# Antibody Fv mutants against an aspartate carbamoyltransferase regulatory chain

The modelled binder covered a surface of loops, strands and a little helix, where aliphatic side chains lay among charged and polar ones. This surface belonged to the target, a Bacillota aspartate carbamoyltransferase regulatory chain (allosteric domain protein).

Target sequence: MLNINSITNGIVIDHISPGNGIKIYYMLELDKADYTVALIMNAQSKKHGCKDMIKIENVLDLDLTALGVMDSNITINLIKDERISEKINLELPHHVEGVLECNNPRCVSTSERNIVHRFSLVDKEKRLYKCDYCDHLYNVED

Starting Fv: VH: EVTLKESGPALVKPTQTLTLTCTFSGFFNVWVLGGIGWIRQPPGKALEWLANIYSRDKKFYNPSLKNRLTISKDTSKNQVVLTMTNMDPVDTATYYCARLDDDVLRVWGQGTMVTVSS VL: DIQMTQSPSSLSASVGDRVTITCLASEDIYDFLAWYQQKPGKAPKLLIYAADTLQSGVPSRFSGSGSGTDYTLTISSLQPEDFATYYCQQFHSYPPTFGGGTKVEIK

Predicted structure:
Amino acid sequence: MLNINSITNGIVIDHISPGNGIKIYYMLELDKADYTVALIMNAQSKKHGCKDMIKIENVLDLDLTALGVMDSNITINLIKDERISEKINLELPHHVEGVLECNNPRCVSTSERNIVHRFSLVDKEKRLYKCDYCDHLYNVED
Amino acid sequence: EVTLKESGPALVKPTQTLTLTCTFSGFFNVWVLGGIGWIRQPPGKALEWLANIYSRDKKFYNPSLKNRLTISKDTSKNQVVLTMTNMDPVDTATYYCARLDDDVLRVWGQGTMVTVSS
Amino acid sequence: DIQMTQSPSSLSASVGDRVTITCLASEDIYDFLAWYQQKPGKAPKLLIYAADTLQSGVPSRFSGSGSGTDYTLTISSLQPEDFATYYCQQFHSYPPTFGGGTKVEIK
């Protein structure tokens, strides 16, 4: 098992399904961060065999709400003074921008380059979203 | 738990610009799951949403007030600032800030009363 | 904009009464509805979100129900501390909009 130093203050994104860690890393633009980031892929998991994990030191302004769309198993741990200050289980966000793409060829969001893809949650249990431009429905898979 | 407190002038003259500051305290990264919203309530009337600010300066404004509102943040000071231009007596209200958690207004500040009169 | 029509605008009730407040949206809001309680001179307090989910620390005599455009807040047995004004709010579409409020008064 790799030894990765504990973080003093920051965020641990835990229980990421294997393979999703790198997607989250780029979605959060962590490759451009000026703070320390560790991406750990295929770590041993007590519950699921393998997991991905991201450790982020000294972050001040990071939006994690879209992660619930990407992976339903994720746990967010907020770290203060080397201790877990809070554990957050993600819910499906009500609105999502820039994470999902509309595949309706008649939608303005697919035909115009500079339109941000926006979706609204319409059924939490079915994980169903609608495109805010054309109302086309999408099911978001785990 | 996050606590929030609104600060700003209690009295503003018509046409002046109102500046309100929301200060949040305690250890919690409010930007991780949402942001800060502003809501007002004229005396004896219903609540009215004004603006939201999220992480990475994502901002939303009430369309009926869009040209009058500016929202900004200072993450290092745990502050969000709302400015509202061209104040009018009809803008007399209690102004609240609240913590957004996935668009739900979960924790509200105590509110600050702003009176607009000559 | 989604209009929220709340009824009644006021009601009088006795301690122990069952109270029902309704909120009608001008279009489907897909259960993205919150209920707030506001006592005079105080900030609103979240009671219920996602139409039927009770916020932590809120007494179980409060419940929410409904779907589509029709939503209901129920207080199963009114207590002295429940005399307040209640607001619904949709958070499905921008701008989020509030109902006009229901003032619950002692009979």
């Amino acid at each position: 098992m790799l030894n990765i130093n504990s973080i003093t203050n920051g965020i641990v994104i835990d229980h990421i399904s294997p393979g999703n860690g790198i997607k989250i890393y780029y979605m959060l633009e962590l490759d451009k961060a000026d703070y320390t980031v560790a991406l750990i892929m295929n770590a041993q998991s007590k519950k699921h065999g393998c997991k991905d994990m991201i450790k982020i030191e000294n972050v001040l302004d990071l939006d994690l709400t879209a992660l619930g769309v990407m992976d339903s198993n994720i746990t967010i741990n907020l770290i203060k003074d080397e201790r877990i200050s809070e554990k957050i289980n993600l819910e499906l966000p009500h609105h999502v921008e820039g994470v999902l793409e509309c595949n309706n060829p008649r939608c303005v969001s697919t035909s115009e380059r500079n339109i941000v893809h926006r979706f609204s949650l319409v059924d939490k249990e079915k994980r169903l979203y609608k495109c805010d431009y054309c109302d086309h429905l999408y099911n978001v898979e785990d | 738990e996050v606590t929030l407190k609104e600060s700003g002038p209690a009295l503003v003259k018509p046409t002046q610009t109102l500046t309100l500051t929301c200060t949040f305290s305690g250890f919690f990264n409010v930007w991780v799951l949402g942001g800060i919203g502003w809501i007002r309530q004229p005396p004896g009337k219903a609540l009215e949403w004004l603006a939201n600010i999220y992480s990475r300066d994502k901002k939303f404004y009430n369309p009926s007030l869009k040209n009058r509102l500016t929202i900004s943040k200072d993450t290092s000071k745990n502050q969000v600032v709302l400015t509202m231009t061209n104040m009018d007596p009809v803008d007399t209200a209690t102004y609240y800030c609240a913590r957004l958690d996935d668009d739900v207004l979960r924790v509200w500040g105590q509110g600050t009363m702003v009176t607009v009169s000559s | 904009d989604i209009q929220m029509t709340q009824s009644p605008s006021s009601l009088s009730a006795s301690v122990g009464d069952r109270v029902t407040i309704t909120c009608l949206a001008s279009e489907d809001i897909y259960d993205f509805l919150a209920w707030y309680q506001q006592k005079p001179g105080k900030a609103p307090k979240l009671l219920i979100y996602a139409a039927d989910t009770l916020q932590s620390g809120v007494p179980s005599r409060f419940s929410g129900s409904g779907s589509g455009t029709d939503y209901t807040l129920t207080i199963s047995s009114l207590q002295p501390e429940d005399f307040a004004t209640y607001y619904c709010q949709q958070f499905h579409s921008y701008p989020p909009t509030f109902g006009g409020g229901t003032k619950v008064e002692i009979k």

All structures and binding outcomes here were computed, and none was measured. Binder residues carry H: for the heavy chain or L: for the light chain, and target residues have no prefix. Numbering is sequential along each chain. Each mutant was made from and compared with the baseline, the best design up to that point.

## H:S55I and H:K58R

The H:S55I and H:K58R mutant was predicted to engage the target less strongly than the starting design did. Both mutations lay in CDR-H2. Neither design could be placed reliably on the target, so contacts offered no explanation.

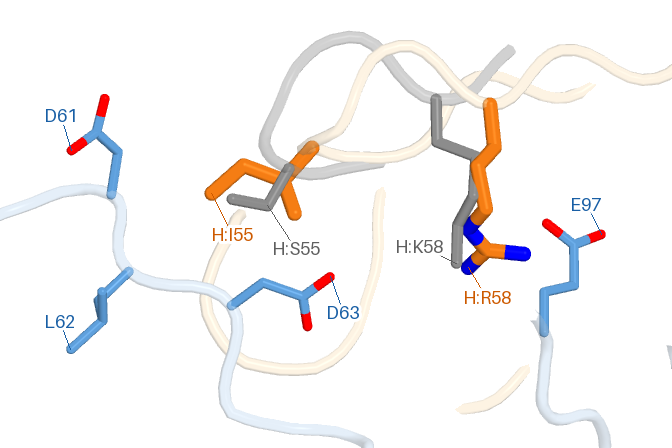
H:S55I and H:K58R, with old side chains in gray, new ones in orange, and target Asp61, Leu62, Asp63 and Glu97 in blue. Throughout, dashed lines are the polar contacts of just the one model drawn; a bond that most other predictions lack is treated as absent in the text.

## H:S55Y and L:H92N

After H:S55Y and L:H92N, predicted binding deteriorated. An aromatic ring replaced the small serine in CDR-H2, and an amide replaced histidine in CDR-L3, but the binding geometry remained uncertain.

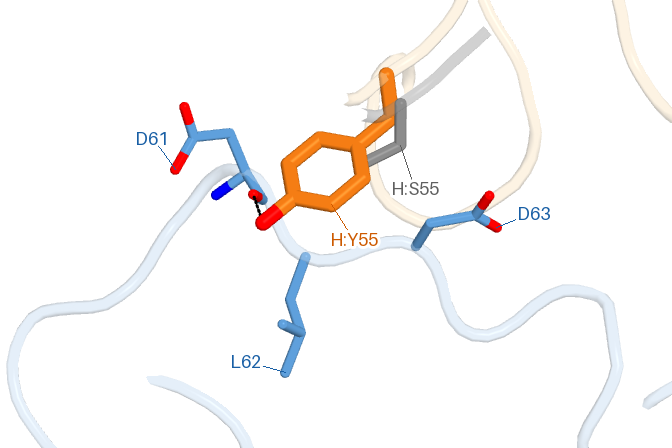
H:S55Y beside target Asp61, Leu62 and Asp63.

## H:F27E and L:H92Y

With H:F27E and L:H92Y, modelled binding suffered. CDR-H1 traded a hydrophobic ring for a negative charge, while CDR-L3 gained a larger ring. Without a dependable model of the complex, the cause was unclear.

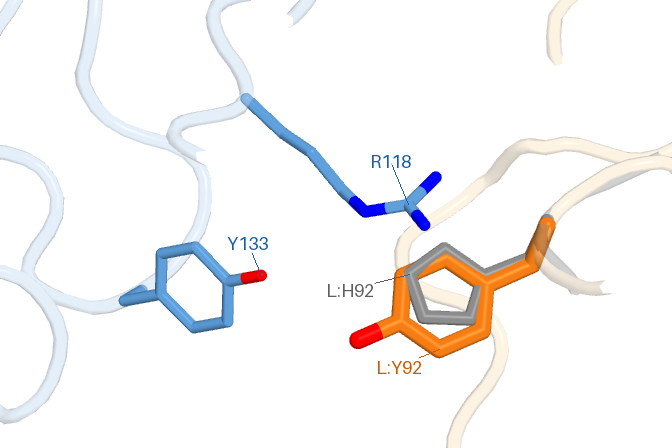
L:H92Y near target Arg118 and Tyr133, with the baseline superimposed on the mutant's pose.

## H:F27I and H:S55K

The pair H:F27I and H:S55K was harmful to predicted binding. Isoleucine kept the CDR-H1 position hydrophobic, and lysine added length and positive charge to CDR-H2. Again, no contacts could be assigned.

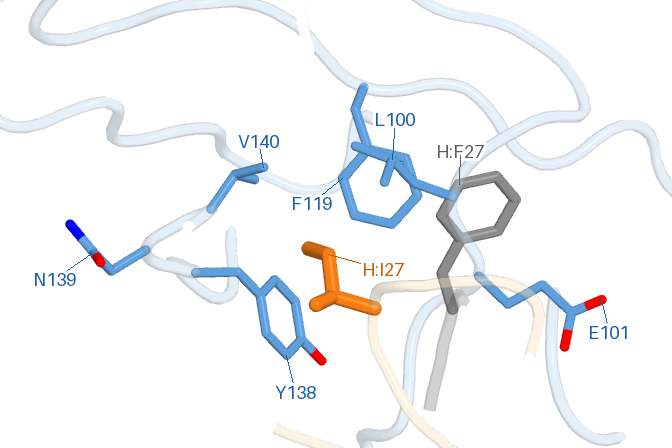
H:F27I near target Leu100, Phe119 and Tyr138, with the baseline superimposed on the mutant's pose.

## H:S55Q and L:Y30I

The H:S55Q and L:Y30I mutant was expected to bind less strongly than the baseline. It had a longer polar side chain in CDR-H2 and lacked a CDR-L1 ring, and its placement was also unresolved. The starting design remained the baseline.

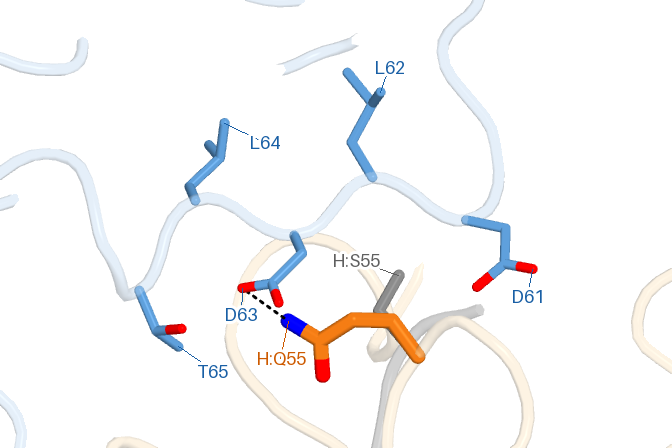
H:S55Q alongside the target segment from Asp61 to Thr65.

## H:D102N

After H:D102N, predicted binding improved, and this mutant became the baseline. The Fv now adopted a well-defined position. H:Asn102 in CDR-H3 hydrogen-bonded to the backbone of Leu92 and His94, rested against Pro93 and His94, and also bonded to His94 through its own backbone.

Asparagine resembles aspartate in size but is neutral and can donate hydrogen bonds. It probably suited the loop's backbone carbonyls better, and may have avoided repulsion from nearby Glu91.

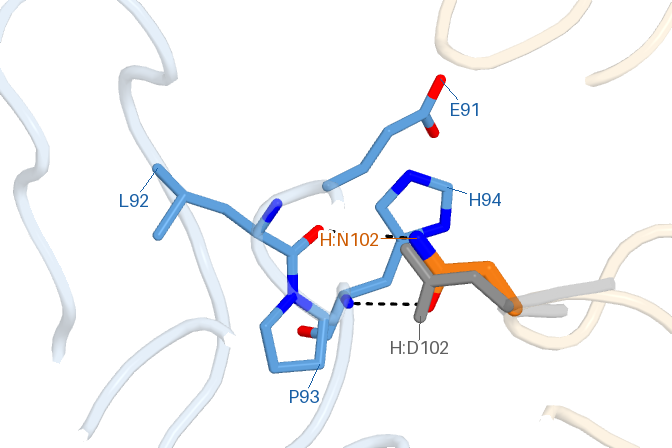
H:D102N with target Glu91, Leu92, Pro93 and His94.

## H:F28S and H:R56K

With H:F28S and H:R56K, computed binding improved, and both were carried forward. H:Phe28 had lain against Leu78, whereas serine only grazed Leu78 and Glu86. H:Lys56 kept the backbone hydrogen bond to Asp61 but lacked the arginine's salt bridge to Glu29. These thinner contacts did not explain the gain.

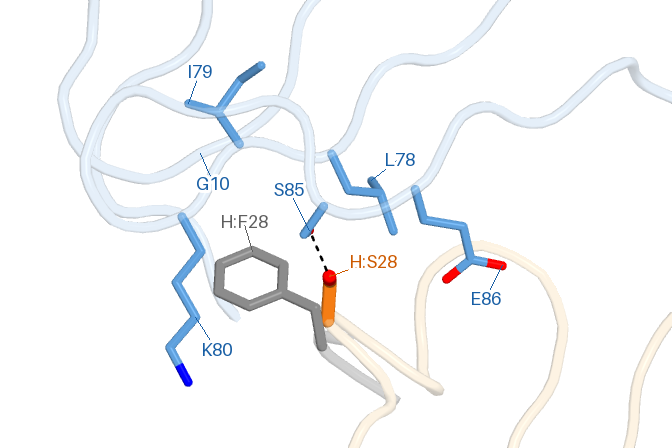
H:F28S near target Leu78, Ser85 and Glu86.

## H:R106K and L:H92R

The combination of H:R106K and L:H92R was largely inconsequential for predicted binding and was not retained. H:Arg106 had only brushed Glu91, and lysine made no lasting contact. L:His92 had formed a backbone hydrogen bond to His95. L:Arg92 formed one to His94 instead, leaned on that residue and bonded to the Leu121 backbone, with no evident net benefit.

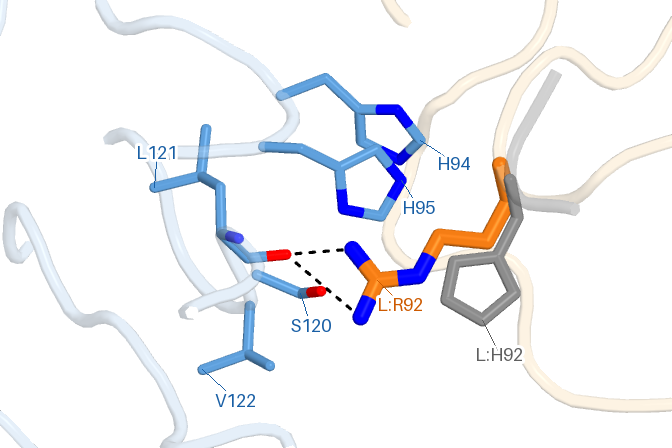
L:H92R among target His94, His95, Ser120 and Leu121.

## H:S55A and H:F60R

The H:S55A and H:F60R mutant was predicted to engage the target more strongly than the baseline, and replaced it. H:Ala55 sat against Asp63, as serine had. H:Phe60 had made no stable contact, while H:Arg60 approached the like-charged Arg118, an arrangement that is usually unfavorable.

Elsewhere, H:Lys58 switched its salt bridge from Glu97 to Asp63, and target His95 gained a hydrogen bond with H:Asp103 and contact with L:Tyr94. The benefit may have come from these shifts, and could not be assigned to either mutation alone.

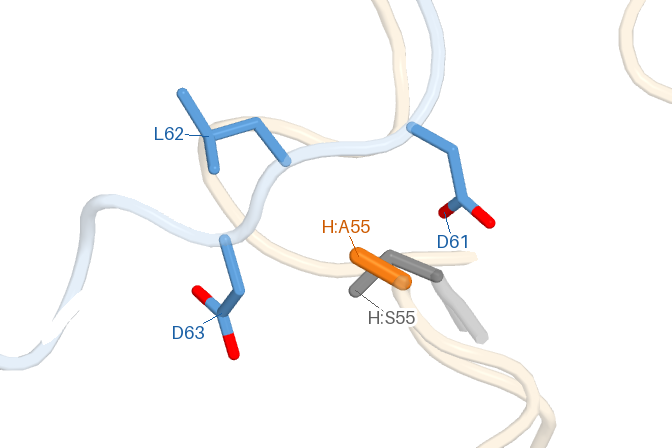
H:S55A beside target Asp61, Leu62 and Asp63.

## H:L33N and L:F32R

After H:L33N and L:F32R, modelled binding remained comparable, and the baseline stood. H:Leu33 had nestled against Thr65, Ile88 and Leu90, whereas asparagine only skimmed the first two. L:Arg32 preserved the phenylalanine's contacts with His94 and Leu121 and added hydrogen bonds to both.

H:Val32 also reached Leu78 and H:Asn102 bonded to Glu91, but His95 lost its bond with H:Asp103 and its contact with L:Tyr94. Gains and losses plausibly cancelled.

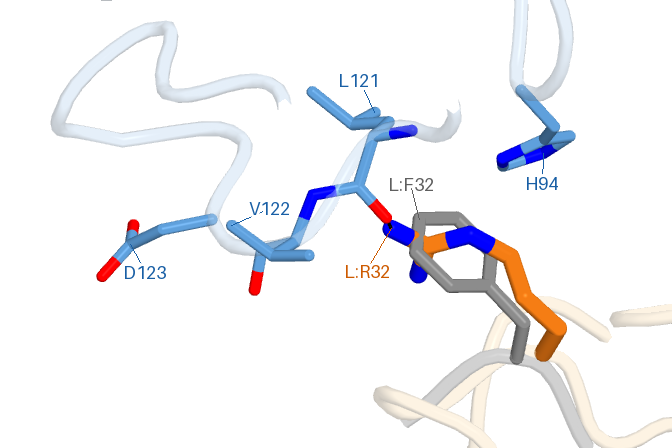
L:F32R with target His94, Leu121, Val122 and Asp123.

## H:L33D and H:A55Y

With H:L33D and H:A55Y, predicted binding suffered severely, and neither was kept. The Fv could no longer be positioned reliably. Judging from the baseline, aspartate would have put a charge against hydrophobic Ile88 and Leu90, and tyrosine may have been too large for the alanine's place beside Asp63. Either or both could have been responsible.

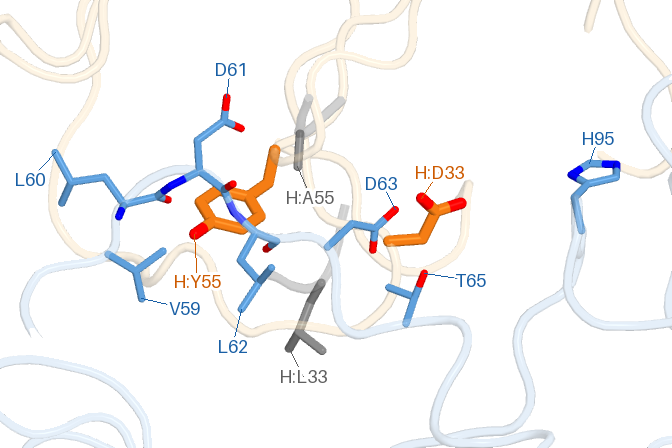
H:L33D and H:A55Y near target Asp61, Leu62, Asp63 and Thr65, with the mutant superimposed on the baseline's pose.

## H:S28L and H:K58N

The pair H:S28L and H:K58N made little difference to computed binding and was set aside. H:Leu28 contacted Leu78, as serine did in this baseline. H:Asn58 gave up the lysine's salt bridge to Asp63 and its contact with Glu97.

H:Arg60 now paired with Glu97 and H:Trp31 met Asp61, which may have compensated. H:Asn29 moved its hydrogen bond from the Leu60 backbone to Glu86, and H:Leu33 left Thr65.

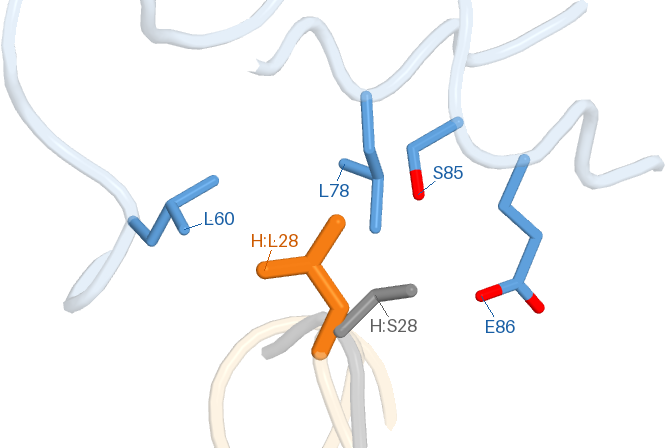
H:S28L near target Leu60, Leu78, Ser85 and Glu86.

## H:W31D and H:A55F

The H:W31D and H:A55F mutant was predicted to engage the target less strongly than the baseline and was dropped. H:Trp31 had lightly touched Leu60, Leu62 and Asp63, and H:Ala55 had abutted Asp63, but neither replacement held a contact.

H:Val32 lost its backbone hydrogen bond with Leu64, and H:Asn29 its bond to Leu60. H:Leu33 shifted toward Glu91 and Pro93, leaving Ile88 to H:Val32. Added bulk, or a negative charge near an acidic loop, may have displaced CDR-H1.

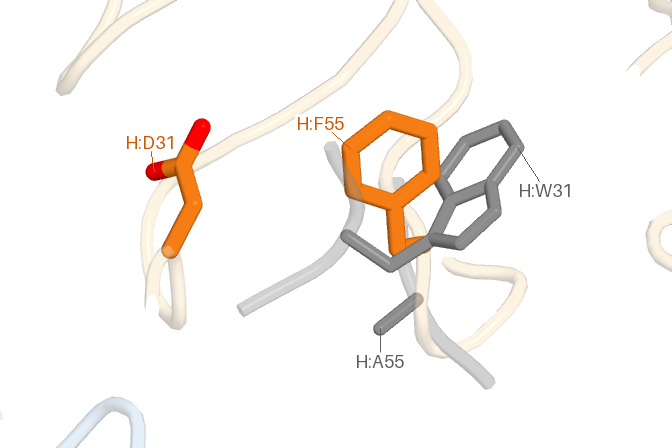
H:A55F and H:W31D, with the baseline superimposed on the mutant's pose and no target residue near enough to draw.

## L:F32M and L:H92G

After L:F32M and L:H92G, predicted binding improved, and both were retained. L:Phe32 had contacted His94 and Leu121, whereas methionine lay against His94 and His95. L:Gly92 lost the histidine's backbone hydrogen bond to His95 and only grazed His95 and Ser120. H:Asp103 also lost its hydrogen bond to His95. Flexible methionine and the room left by glycine may have fitted the histidine pair better, although their effects were not separated.

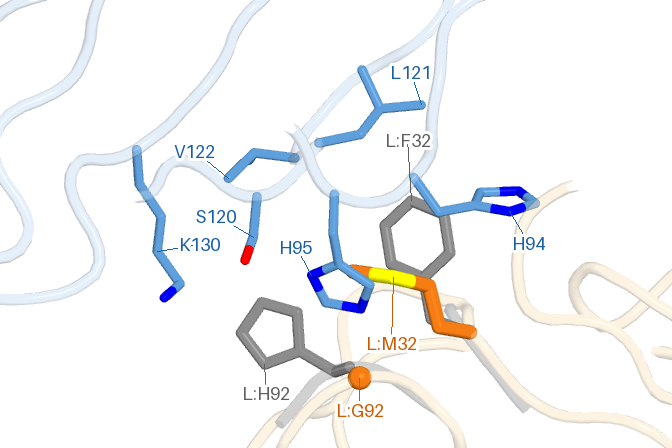
L:F32M and L:H92G with target His94, His95, Ser120 and Leu121.

## The resulting Fv

The best design carried H:F28S, H:S55A, H:R56K, H:F60R, H:D102N, L:F32M and L:H92G. Its predicted binding was far better than that of the starting design, and its interface was modelled with confidence.

Final Fv: VH: EVTLKESGPALVKPTQTLTLTCTFSGFSNVWVLGGIGWIRQPPGKALEWLANIYAKDKKRYNPSLKNRLTISKDTSKNQVVLTMTNMDPVDTATYYCARLDNDVLRVWGQGTMVTVSS VL: DIQMTQSPSSLSASVGDRVTITCLASEDIYDMLAWYQQKPGKAPKLLIYAADTLQSGVPSRFSGSGSGTDYTLTISSLQPEDFATYYCQQFGSYPPTFGGGTKVEIK

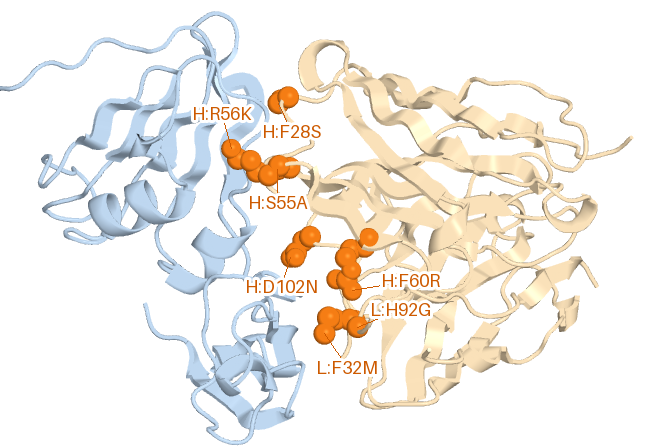
The whole final complex, with the target pale blue, the binder pale orange and side chains that differ from the start as orange spheres.

## What the predictions favored for this target

The clearest preference, and the only one isolated by a single mutation, was for neutral H:Asn102 over aspartate against the backbone of Leu92 and His94. Nearby, flexible L:Met32 with small L:Gly92 was favored at His94 and His95, supported by L:Phe91 and H:Asp103. L:Tyr30 covered Val122 and Lys130.

In CDR-H1, the final model set hydrophobic H:Leu33 against Leu64, Thr65, Ile88 and Leu90, while H:Asn29 and H:Val32 bonded to the target backbone. H:Ser28 met Leu78 and Ser85. The acidic loop was matched by positive charge, with framework H:Lys73 pairing with Asp61 and H:Lys58 with Asp63 as well as Glu97, although one mutant tolerated the loss of H:Lys58. Small H:Ala55 fitted against Leu62 and Asp63.

The predictions argued against large replacements for H:Ala55 and against aspartate in place of H:Trp31 or H:Leu33. Every mutant with such a change ranked lower, but each carried two mutations, so these cautions remained inferences.